Editing a nanobody against a bacterial ribosomal protein, bL9

Our target is the large ribosomal subunit protein bL9 C-terminal domain-containing protein from a Gammaproteobacteria bacterium, and our binder is a nanobody. Residue numbers simply count along each chain, not by an antibody scheme.

Target sequence: MNYLWQKPSVKARKISISIKANAQESGSLFGSVGNLDILEALHAEGAEFVTKSSIILPDGPIKEVGEFAVNVELHPEIVKSINVEVLPA

Starting nanobody: QVQLQESGGGLVQAGGSLRLSCAASGITGPVLAMAWYRQTPGKQRERIAIIRIDGSTDYVDSVKGRFTISRDDAKNTMYLQMNSLIPEDTAVYYCNLVLTEDDGWAGFWGRGTQVTVSS

The predicted pose of the binder on its target:
Amino acid sequence: MNYLWQKPSVKARKISISIKANAQESGSLFGSVGNLDILEALHAEGAEFVTKSSIILPDGPIKEVGEFAVNVELHPEIVKSINVEVLPA
Amino acid sequence: QVQLQESGGGLVQAGGSLRLSCAASGITGPVLAMAWYRQTPGKQRERIAIIRIDGSTDYVDSVKGRFTISRDDAKNTMYLQMNSLIPEDTAVYYCNLVLTEDDGWAGFWGRGTQVTVSS
Repeated sequence: MNYLWQKPSVKARKISISIKANAQESGSLFGSVGNLDILEALHAEGAEFVTKSSIILPDGPIKEVGEFAVNVELHPEIVKSINVEVLPA
Repeated sequence: QVQLQESGGGLVQAGGSLRLSCAASGITGPVLAMAWYRQTPGKQRERIAIIRIDGSTDYVDSVKGRFTISRDDAKNTMYLQMNSLIPEDTAVYYCNLVLTEDDGWAGFWGRGTQVTVSS
């Protein structure tokens, strides 16, 4: 049995970060949250082993408040999903 | 249970050398990175050297050219060769290991080893 089949249920704990950004009342951001913003938040949480190129935003920068699953490629065969919470500033 | 044990600290005169070791046991998945941190009283812990799963390394400027991080993957042990030591290198040195988990990663810390550099 490989590693993927050992845990069929959703894991109780996840890596999660919060980023404050300027937002309209609608929740749309005046700017965006990109790779560098996510990297800086990860480093502030102590994940200094992560580099900018590790952060995958296939649909481009985040443009609204909410919670977003963001992939972090730590090795070509090791990709982890983290939760990014974007809050109004 | 992951355990990290540092060794090789002690008292050394300025200009001298020390080699720190960090042995890891209880490893349950791929090791994403291992790092050395140091801390002086009243200051936050500072990462001074890191070696990543791909073998890449980074150092803070204050130790570049003097300190070398390395690892032995078969033994899950990393080393810090510390040359040309100065009194400002006096600190508690901590081993840090980052381990893969299904939904992210987890960091582990050693208990630390004291390095004291006398002038």

Every structure here is a computer model, and every statement about binding is a forecast from such models, not a measurement.

The first mutant carries L32H + R52Q + D103W, made on the starting nanobody, which is our first parent. Leu32, in CDR1, packs on the target's Phe49, Leu74 and Ile78. Arg52, in CDR2, uses its side chain to hydrogen-bond the backbone of target Phe49. Asp103, in CDR3, rests against target Lys14. For this triple edit, the model expects binding to fall, and by a lot, so the parent stays. The mutant gets no reliable placement on the target, which leaves us no new contacts to read. A likely factor is the polar histidine replacing leucine in a greasy spot, but three edits move together and none can be blamed alone.

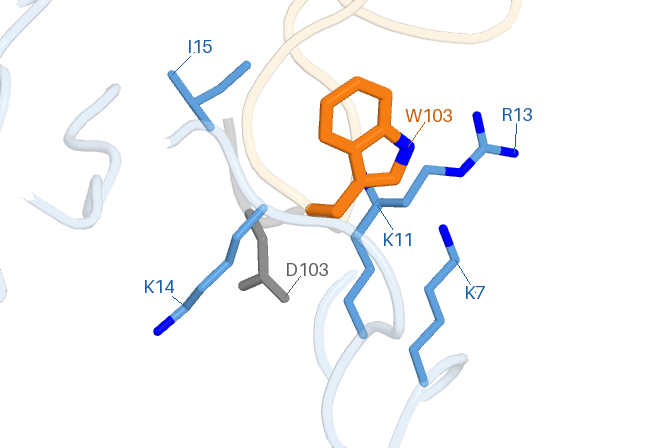
Close-up of D103W laid onto the earlier design's pose, with the old side chain in gray, the new one in orange, and target residues Lys7, Lys11, Arg13, Lys14 and Ile15 in blue. Here and below, any dashes link polar atoms that lie close in one sampled model; the description keeps to bonds found in a majority of the models.

Next, on the same parent, comes L32P + D102L. We have met Leu32 and its three greasy neighbors on the target. Asp102, in CDR3, gives a hydrogen bond from its own backbone to target Lys80. We look at L32P + D102L today, and the predicted call is: reduces binding. The drop is plain, and the parent stays. Again the model can't settle on a trustworthy pose. Proline is smaller than leucine and stiffens the chain, so it may fill the spot poorly, while D102L also takes a negative charge away from the neighborhood of a lysine. The pair doesn't tell us which matters more.

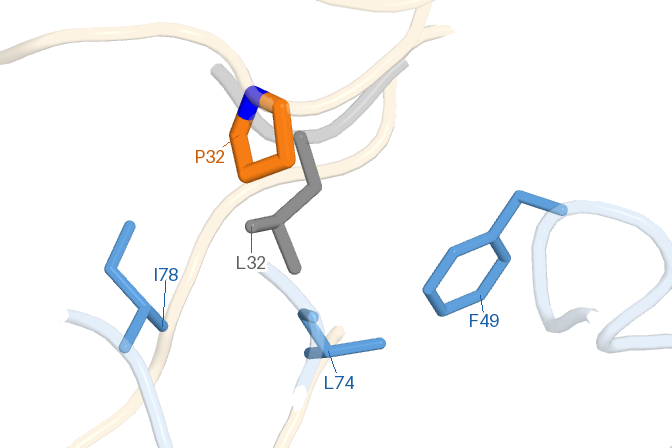
Close-up of L32P laid onto the earlier design's pose, with target residues Phe49, Leu74 and Ile78.

The next mutant is V98Y + A106M + G107D, all in CDR3. In the parent, Val98 packs on target Phe49, while Ala106 and Gly107 have no steady contact with the target. The modeled complex suggests that this triple, versus the parent, tightens binding to the target, and clearly so. It becomes the new parent. The pose shifts. Tyr98 now packs on target Glu48 and Phe49, Met106 reaches Val10 and Ala12, and Asp107 forms a salt bridge with Arg13. Binder Arg52 moves its hydrogen bond to the backbone of Glu48 and also packs on Phe49. The likely reason is that larger and charged side chains now do work where small ones did little, though we can't divide the credit.

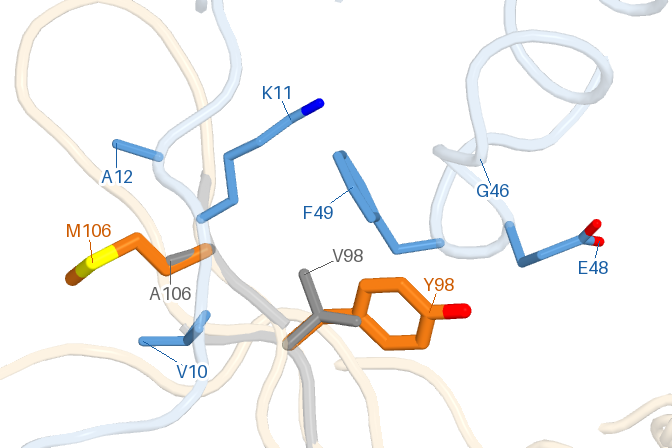
Close-up of V98Y and A106M, with the old binder laid onto the new pose and target residues Val10, Lys11, Ala12, Gly46, Glu48 and Phe49.

On this new parent we try P30M + I53Y. Pro30, in CDR1, packs on target Ile78, and Ile53, in CDR2, packs on target His75. Benchmarked against the parent, the P30M + I53Y mutant is predicted to rank lower for binding, so it is set aside. Yet both new side chains touch more: Met30 packs on His75 and Ile78, and Tyr53 on His75 and Pro76. The costs show up elsewhere. Arg52 loses its packing on Phe49, Tyr98 leaves Glu48, and Thr100 gives up a hydrogen bond to Lys80. Perhaps the bigger side chains gain local contact by disturbing better contacts nearby.

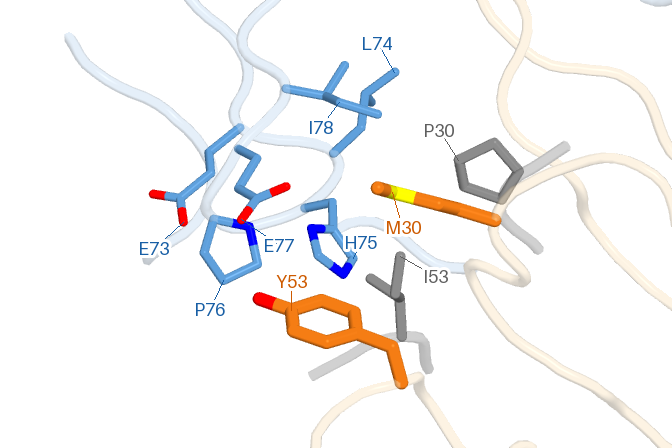
Close-up of P30M and I53Y, with target residues Glu73, Leu74, His75, Pro76, Glu77 and Ile78.

Now D58E + W105Y. Asp58, in CDR2, has no steady contact with the target. Trp105, in CDR3, shares a backbone-to-backbone hydrogen bond with target Arg13 and packs on Arg13, Ile15, Glu45, Gly46, Ala47 and Phe49. For this binder, D58E + W105Y is predicted to help binding, and the mutant becomes the parent. Glu58 still touches nothing steadily. Tyr105 keeps the backbone bond and the packing on Arg13, Ile15, Ala47 and Phe49, but drops Glu45 and Gly46. The backbone bond to Lys80 passes from Asp102 to Gly104. The contact list doesn't really explain the gain; a smaller aromatic ring may simply sit more easily here.

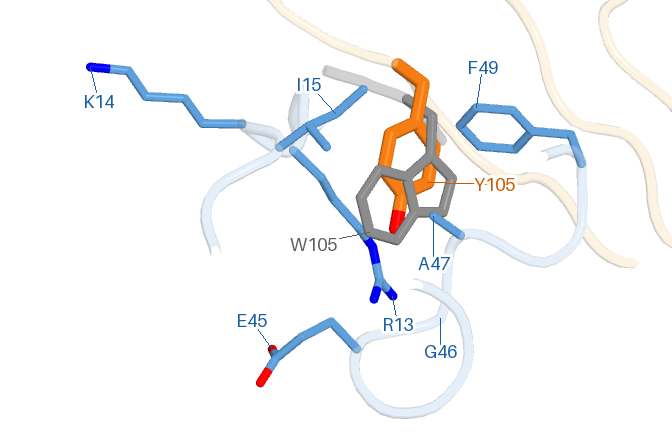
Close-up of W105Y, with target residues Arg13, Lys14, Ile15, Glu45, Gly46, Ala47 and Phe49.

Staying in CDR3, the next mutant is D103F + G104L + D107S. In the parent, Asp103 has a salt bridge with target Lys14, Gly104 bonds Lys80 through its backbone, and Asp107 has a salt bridge with Arg13. D103F + G104L + D107S on the target: probable impairment, by the model's estimate, and the parent stands. Phe103 only grazes the surface around Lys14, Leu104 packs on Arg13 and Lys14, and Ser107 lightly meets Pro8, Ser9 and Val10. Asp102 takes back the backbone bond to Lys80. The plainest inference is charge: two acids that faced basic target residues are gone.

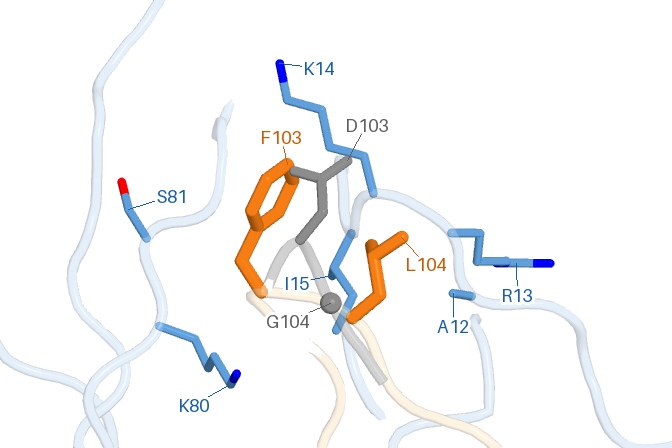
Close-up of D103F and G104L, with target residues Ala12, Arg13, Lys14, Ile15, Lys80 and Ser81.

Next, R52G + M106H. In this parent, the Arg52 side chain hydrogen-bonds the backbone of target Glu48 and packs on Phe49 and Thr51. Met106 packs on Lys11 and Ala12. For R52G + M106H, the model expects binding to fall sharply, and the edits are dropped. No dependable pose comes back. Glycine has no side chain to replace what arginine was doing, which is a fair suspicion, but M106H comes along with it and we can't separate the two.

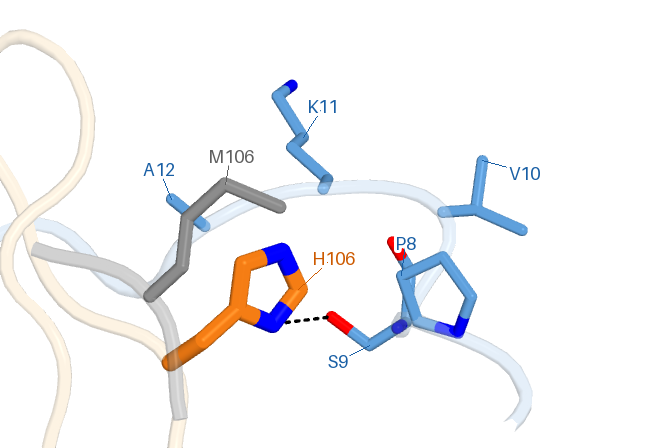
Close-up of M106H, with target residues Pro8, Ser9, Val10, Lys11 and Ala12.

Another mutant with R52G follows: L32T + R52G + F108W. Leu32 still packs on target Phe49, Leu74 and Ile78, Arg52 is as we just described it, and Phe108, in CDR3, packs on Pro8. We look at L32T + R52G + F108W, and the predicted call is: reduces binding, with a large drop. The parent stays, and once more the model offers no placement we can trust. Threonine is smaller and more polar than leucine, so greasy contact is probably lost at the same time as arginine's side chain. How much F108W adds is unknown.

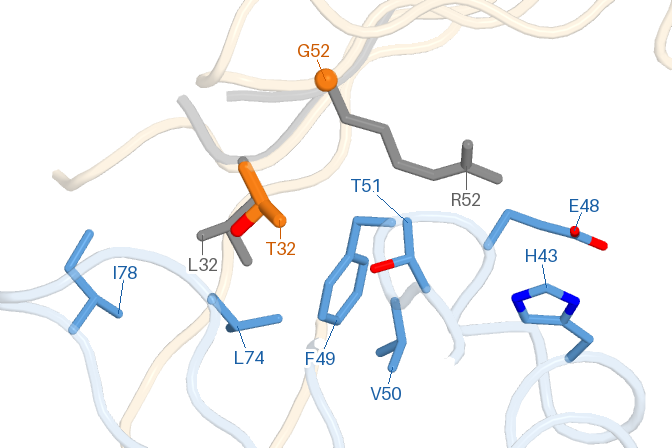
Close-up of L32T and R52G laid onto the earlier design's pose, with target residues His43, Glu48, Phe49, Val50, Thr51, Leu74 and Ile78.

Now a gentler-looking pair, S56P + D102E. Ser56, in CDR2, lightly brushes target Thr51, and Asp102 lightly brushes Lys80. The modeled complex suggests that S56P + D102E, versus the parent, loosens binding to the target, and by a large margin. We keep the parent. Pro56 packs on Thr51, and Glu102 gains a backbone bond to Lys80. Meanwhile Leu32 lets go of Ile78, and both Thr100 and Gly104 lose their bonds to Lys80. Those losses may contribute, but the contacts don't explain so large a fall.

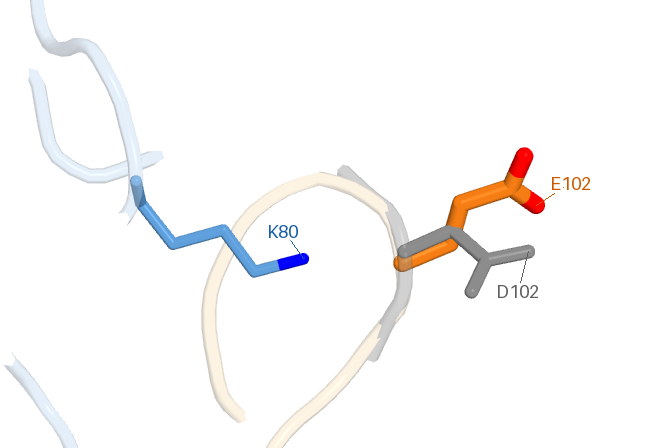
Close-up of D102E, with target residue Lys80.

Next up, R52I + D103G + F108I. We know Arg52's bond to the Glu48 backbone, Asp103's salt bridge with target Lys14, and Phe108's packing on Pro8. Benchmarked against the parent, this mutant is predicted to rank lower for binding, and it goes no further. The pose shifts. Ile52 makes only light contact with Phe49 and Thr51, Gly103 has no charge to offer Lys14, and Ile108 packs on Val10. New backbone bonds appear, from Asp107 to Lys11 and from Trp109 to Ser9, without rescuing the prediction. Losing arginine's polar bond and aspartate's charge together is the likely trouble.

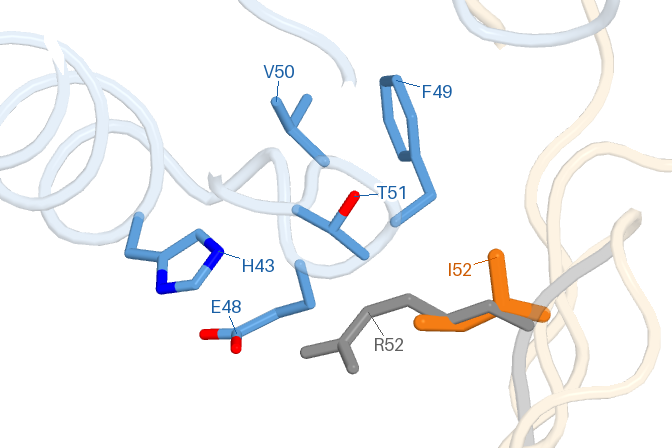
Close-up of R52I, with target residues His43, Glu48, Phe49, Val50 and Thr51.

The next mutant is I50N + G104A + Y105W. Ile50, in CDR2, packs on target Glu48. Gly104 bonds Lys80 through its backbone, and Tyr105 has its backbone bond with Arg13 and its packing on Arg13, Ile15, Ala47 and Phe49. For this binder, I50N + G104A + Y105W is predicted to hinder binding, badly, so the parent remains. Asn50 just grazes Glu48. Ala104 packs on Ala12 and Arg13 but loses the Lys80 bond. Trp105 loses both the backbone bond and Ala47, and the salt bridge from Asp107 to Arg13 disappears as the pose shifts. The added bulk in CDR3 may be what pushes the loop away, though I50N clouds the reading.

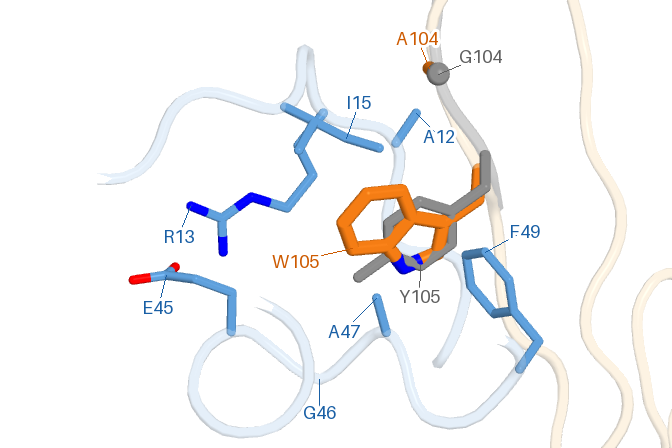
Close-up of G104A and Y105W, with target residues Ala12, Arg13, Ile15, Glu45, Gly46, Ala47 and Phe49.

We stay at Tyr105 with Y105E + M106V. The parent's Tyr105 contacts are the ones just listed, and Met106 packs on target Lys11 and Ala12. Y105E + M106V on the target: probable impairment, as the model sees it, and the parent holds its place. The loop settles somewhere new. Glu105 makes a salt bridge with Lys80, packs on Phe49 and Leu74, and shares a backbone bond with Leu4, while Val106 packs on Met1, Asn2 and Tyr3. A salt bridge is welcome, but it probably doesn't repay the loss of the aromatic contacts around Arg13 and Ile15.

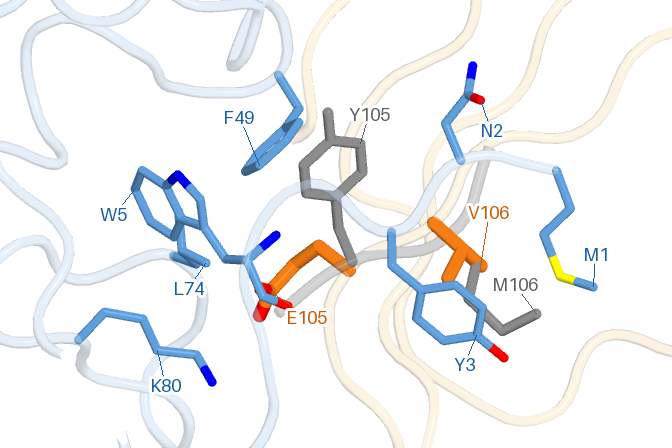
Close-up of Y105E and M106V, with the old binder laid onto the new pose and target residues Met1, Asn2, Tyr3, Trp5, Phe49, Leu74 and Lys80.

Then I50Y + I53T + Y98F. Ile50 packs on target Glu48, Ile53 on His75, and Tyr98 on Glu48 and Phe49. For I50Y + I53T + Y98F, the model expects binding to fall a long way, and the parent is kept. No credible pose emerges, so there are no new contacts to discuss. These edits change size and polarity at three touching positions at once, and nothing here tells us which one does the harm.

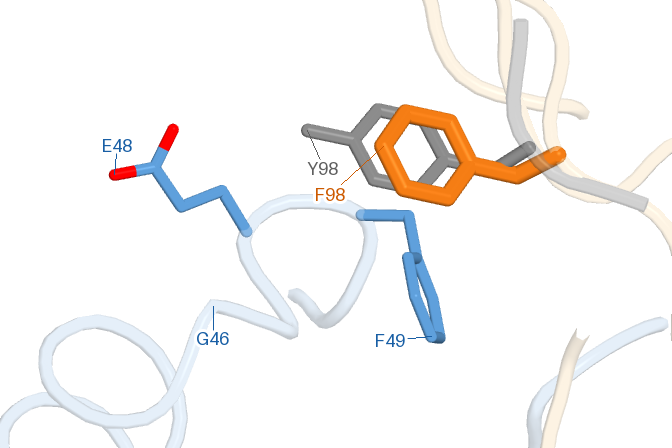
Close-up of Y98F, with target residues Gly46, Glu48 and Phe49.

Y98F returns in L32F + Y98F + E101L. Leu32 packs on target Phe49, Leu74 and Ile78, Tyr98 is as before, and Glu101, in CDR3, bonds Lys80 through its backbone. We look at L32F + Y98F + E101L, and the predicted call is: reduces binding, heavily. The parent stays, with no believable pose for the mutant. Phenylalanine at 32 is still greasy, so if that edit contributes, its larger size is the suspect. E101L also removes a negative charge near a lysine.

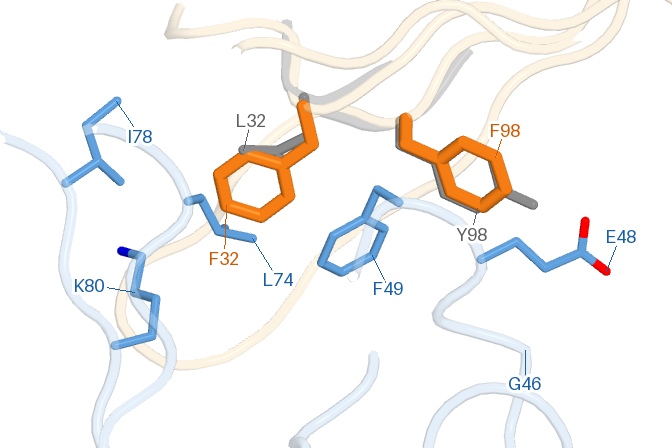
Close-up of L32F and Y98F, with target residues Gly46, Glu48, Phe49, Leu74, Ile78 and Lys80.

L32F appears again, now as L32F + Y105H. Both parent residues are familiar: Leu32 in its greasy patch, and Tyr105 between target Arg13, Ile15, Ala47 and Phe49. The modeled complex suggests that L32F + Y105H, versus the parent, loosens binding to the target, again by a large margin. The parent stays, and the pose is once more unreliable. Histidine is smaller and more polar than tyrosine, so it may cover the greasy residues less well, but L32F is an equally good suspect.

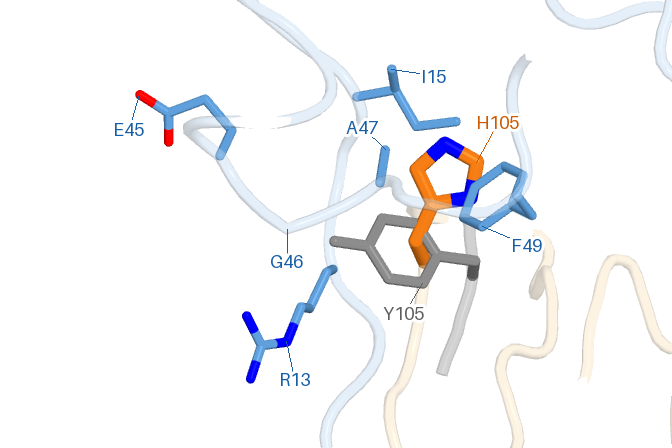
Close-up of Y105H laid onto the earlier design's pose, with target residues Arg13, Ile15, Glu45, Gly46, Ala47 and Phe49.

Next is I53K + E101Y. Ile53 packs on target His75, and Glu101 holds its backbone bond to Lys80. Benchmarked against the parent, the I53K + E101Y mutant is predicted to rank far lower for binding, and it is not carried forward. Lys53 still packs on His75, but Tyr101 has no steady partner. The pose shifts, Pro30 and Leu32 both leave Ile78, and Thr100 loses its bond to Lys80. One plausible reason is charge: the pair adds a positive side chain and removes a negative one, against a target surface rich in lysine and arginine.

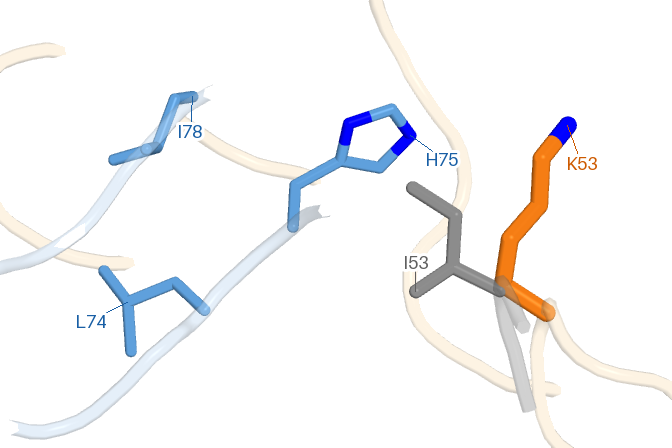
Close-up of I53K, with target residues Leu74, His75 and Ile78.

Now a bulky set, P30W + D103W + M106F. Pro30 packs on target Ile78, Asp103 has its salt bridge with Lys14, and Met106 packs on Lys11 and Ala12. For this binder, P30W + D103W + M106F is predicted to hinder binding, and the parent stays. Trp30 spreads over His75, Glu77 and Ile78, and Phe106 covers Val10, Lys11 and Ala12. Trp103, however, only skims the surface near Lys14, and Gly104 loses its backbone bond to Lys80. More aromatic contact seems not to make up for the lost salt bridge and hydrogen bond.

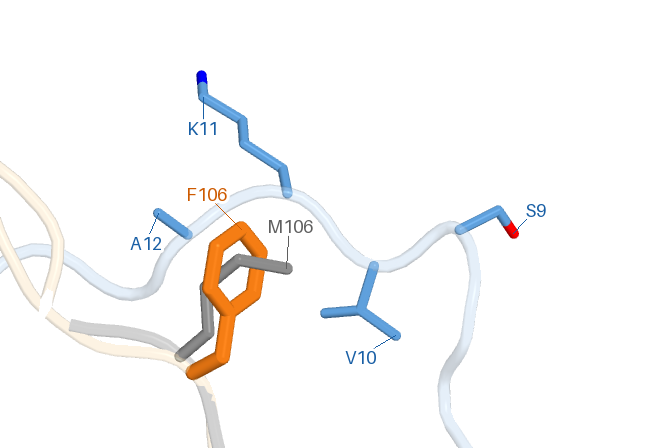
Close-up of M106F, with target residues Ser9, Val10, Lys11 and Ala12.

Then T100D + D103E + Y105F, all in CDR3. Thr100 hydrogen-bonds target Lys80, Asp103 has its salt bridge with Lys14, and Tyr105 has its backbone bond and packing. T100D + D103E + Y105F on the target: probable improvement, the model says, and this mutant becomes the parent. Asp100 now makes a salt bridge with Lys80. Glu103 makes only light contact around Lys14, so that salt bridge is gone. Phe105 keeps everything Tyr105 had and adds Gly46. The new charge pair at Lys80 is a reasonable source of the gain, but the three edits aren't separated.

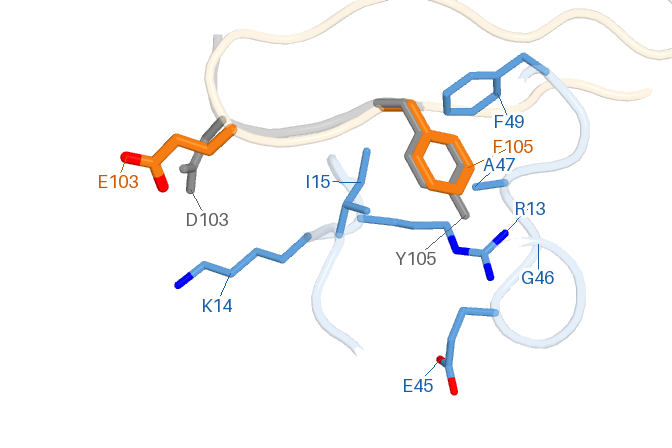
Close-up of D103E and Y105F, with target residues Arg13, Lys14, Ile15, Glu45, Gly46, Ala47 and Phe49.

That mutant is the overall best, and it is predicted to bind far better than the starting nanobody. It differs from the start by D58E + V98Y + T100D + D103E + W105F + A106M + G107D.

Best design: QVQLQESGGGLVQAGGSLRLSCAASGITGPVLAMAWYRQTPGKQRERIAIIRIDGSTEYVDSVKGRFTISRDDAKNTMYLQMNSLIPEDTAVYYCNLYLDEDEGFMDFWGRGTQVTVSS

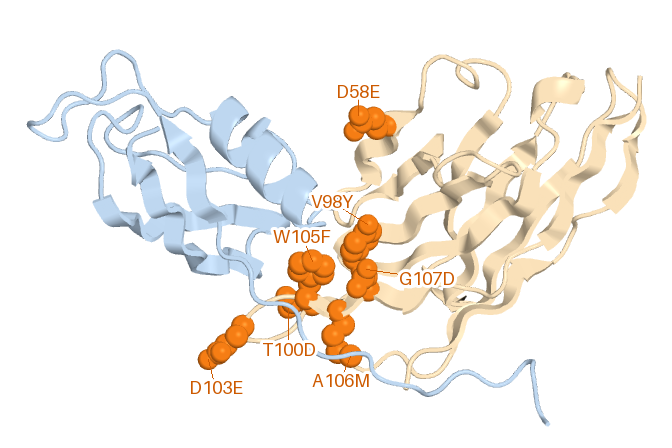
The whole final complex, with the target in pale blue, the binder in pale orange, and the side chains that differ from the start as orange spheres.

So what does this target want from a binder? The predictions favor a greasy, leucine-sized side chain at 32 against target Phe49, Leu74 and Ile78; histidine, proline, threonine and phenylalanine all appear only in losing mutants. They favor arginine at 52, where glutamine, glycine and isoleucine all do poorly, and isoleucine at 50 and 53. At 98, tyrosine sits in the winners and phenylalanine only in losers. At 105, a tyrosine or phenylalanine over Arg13, Ile15, Ala47 and Phe49 looks best, with tryptophan, histidine and glutamate less favored. Methionine suits 106, beside Val10, Lys11 and Ala12.

The target's basic residues call for acids: Asp100 facing Lys80, Asp107 facing Arg13, and an acid at 103 near Lys14, though Glu103 wins without a salt bridge. Glycine at 104 keeps a useful backbone bond to Lys80. What to avoid is removing those acids, trimming Arg52, or adding bulk at 30, 103 or 104 just to touch more surface. Nearly all of this comes from edits made together, so each position's share remains a working guess.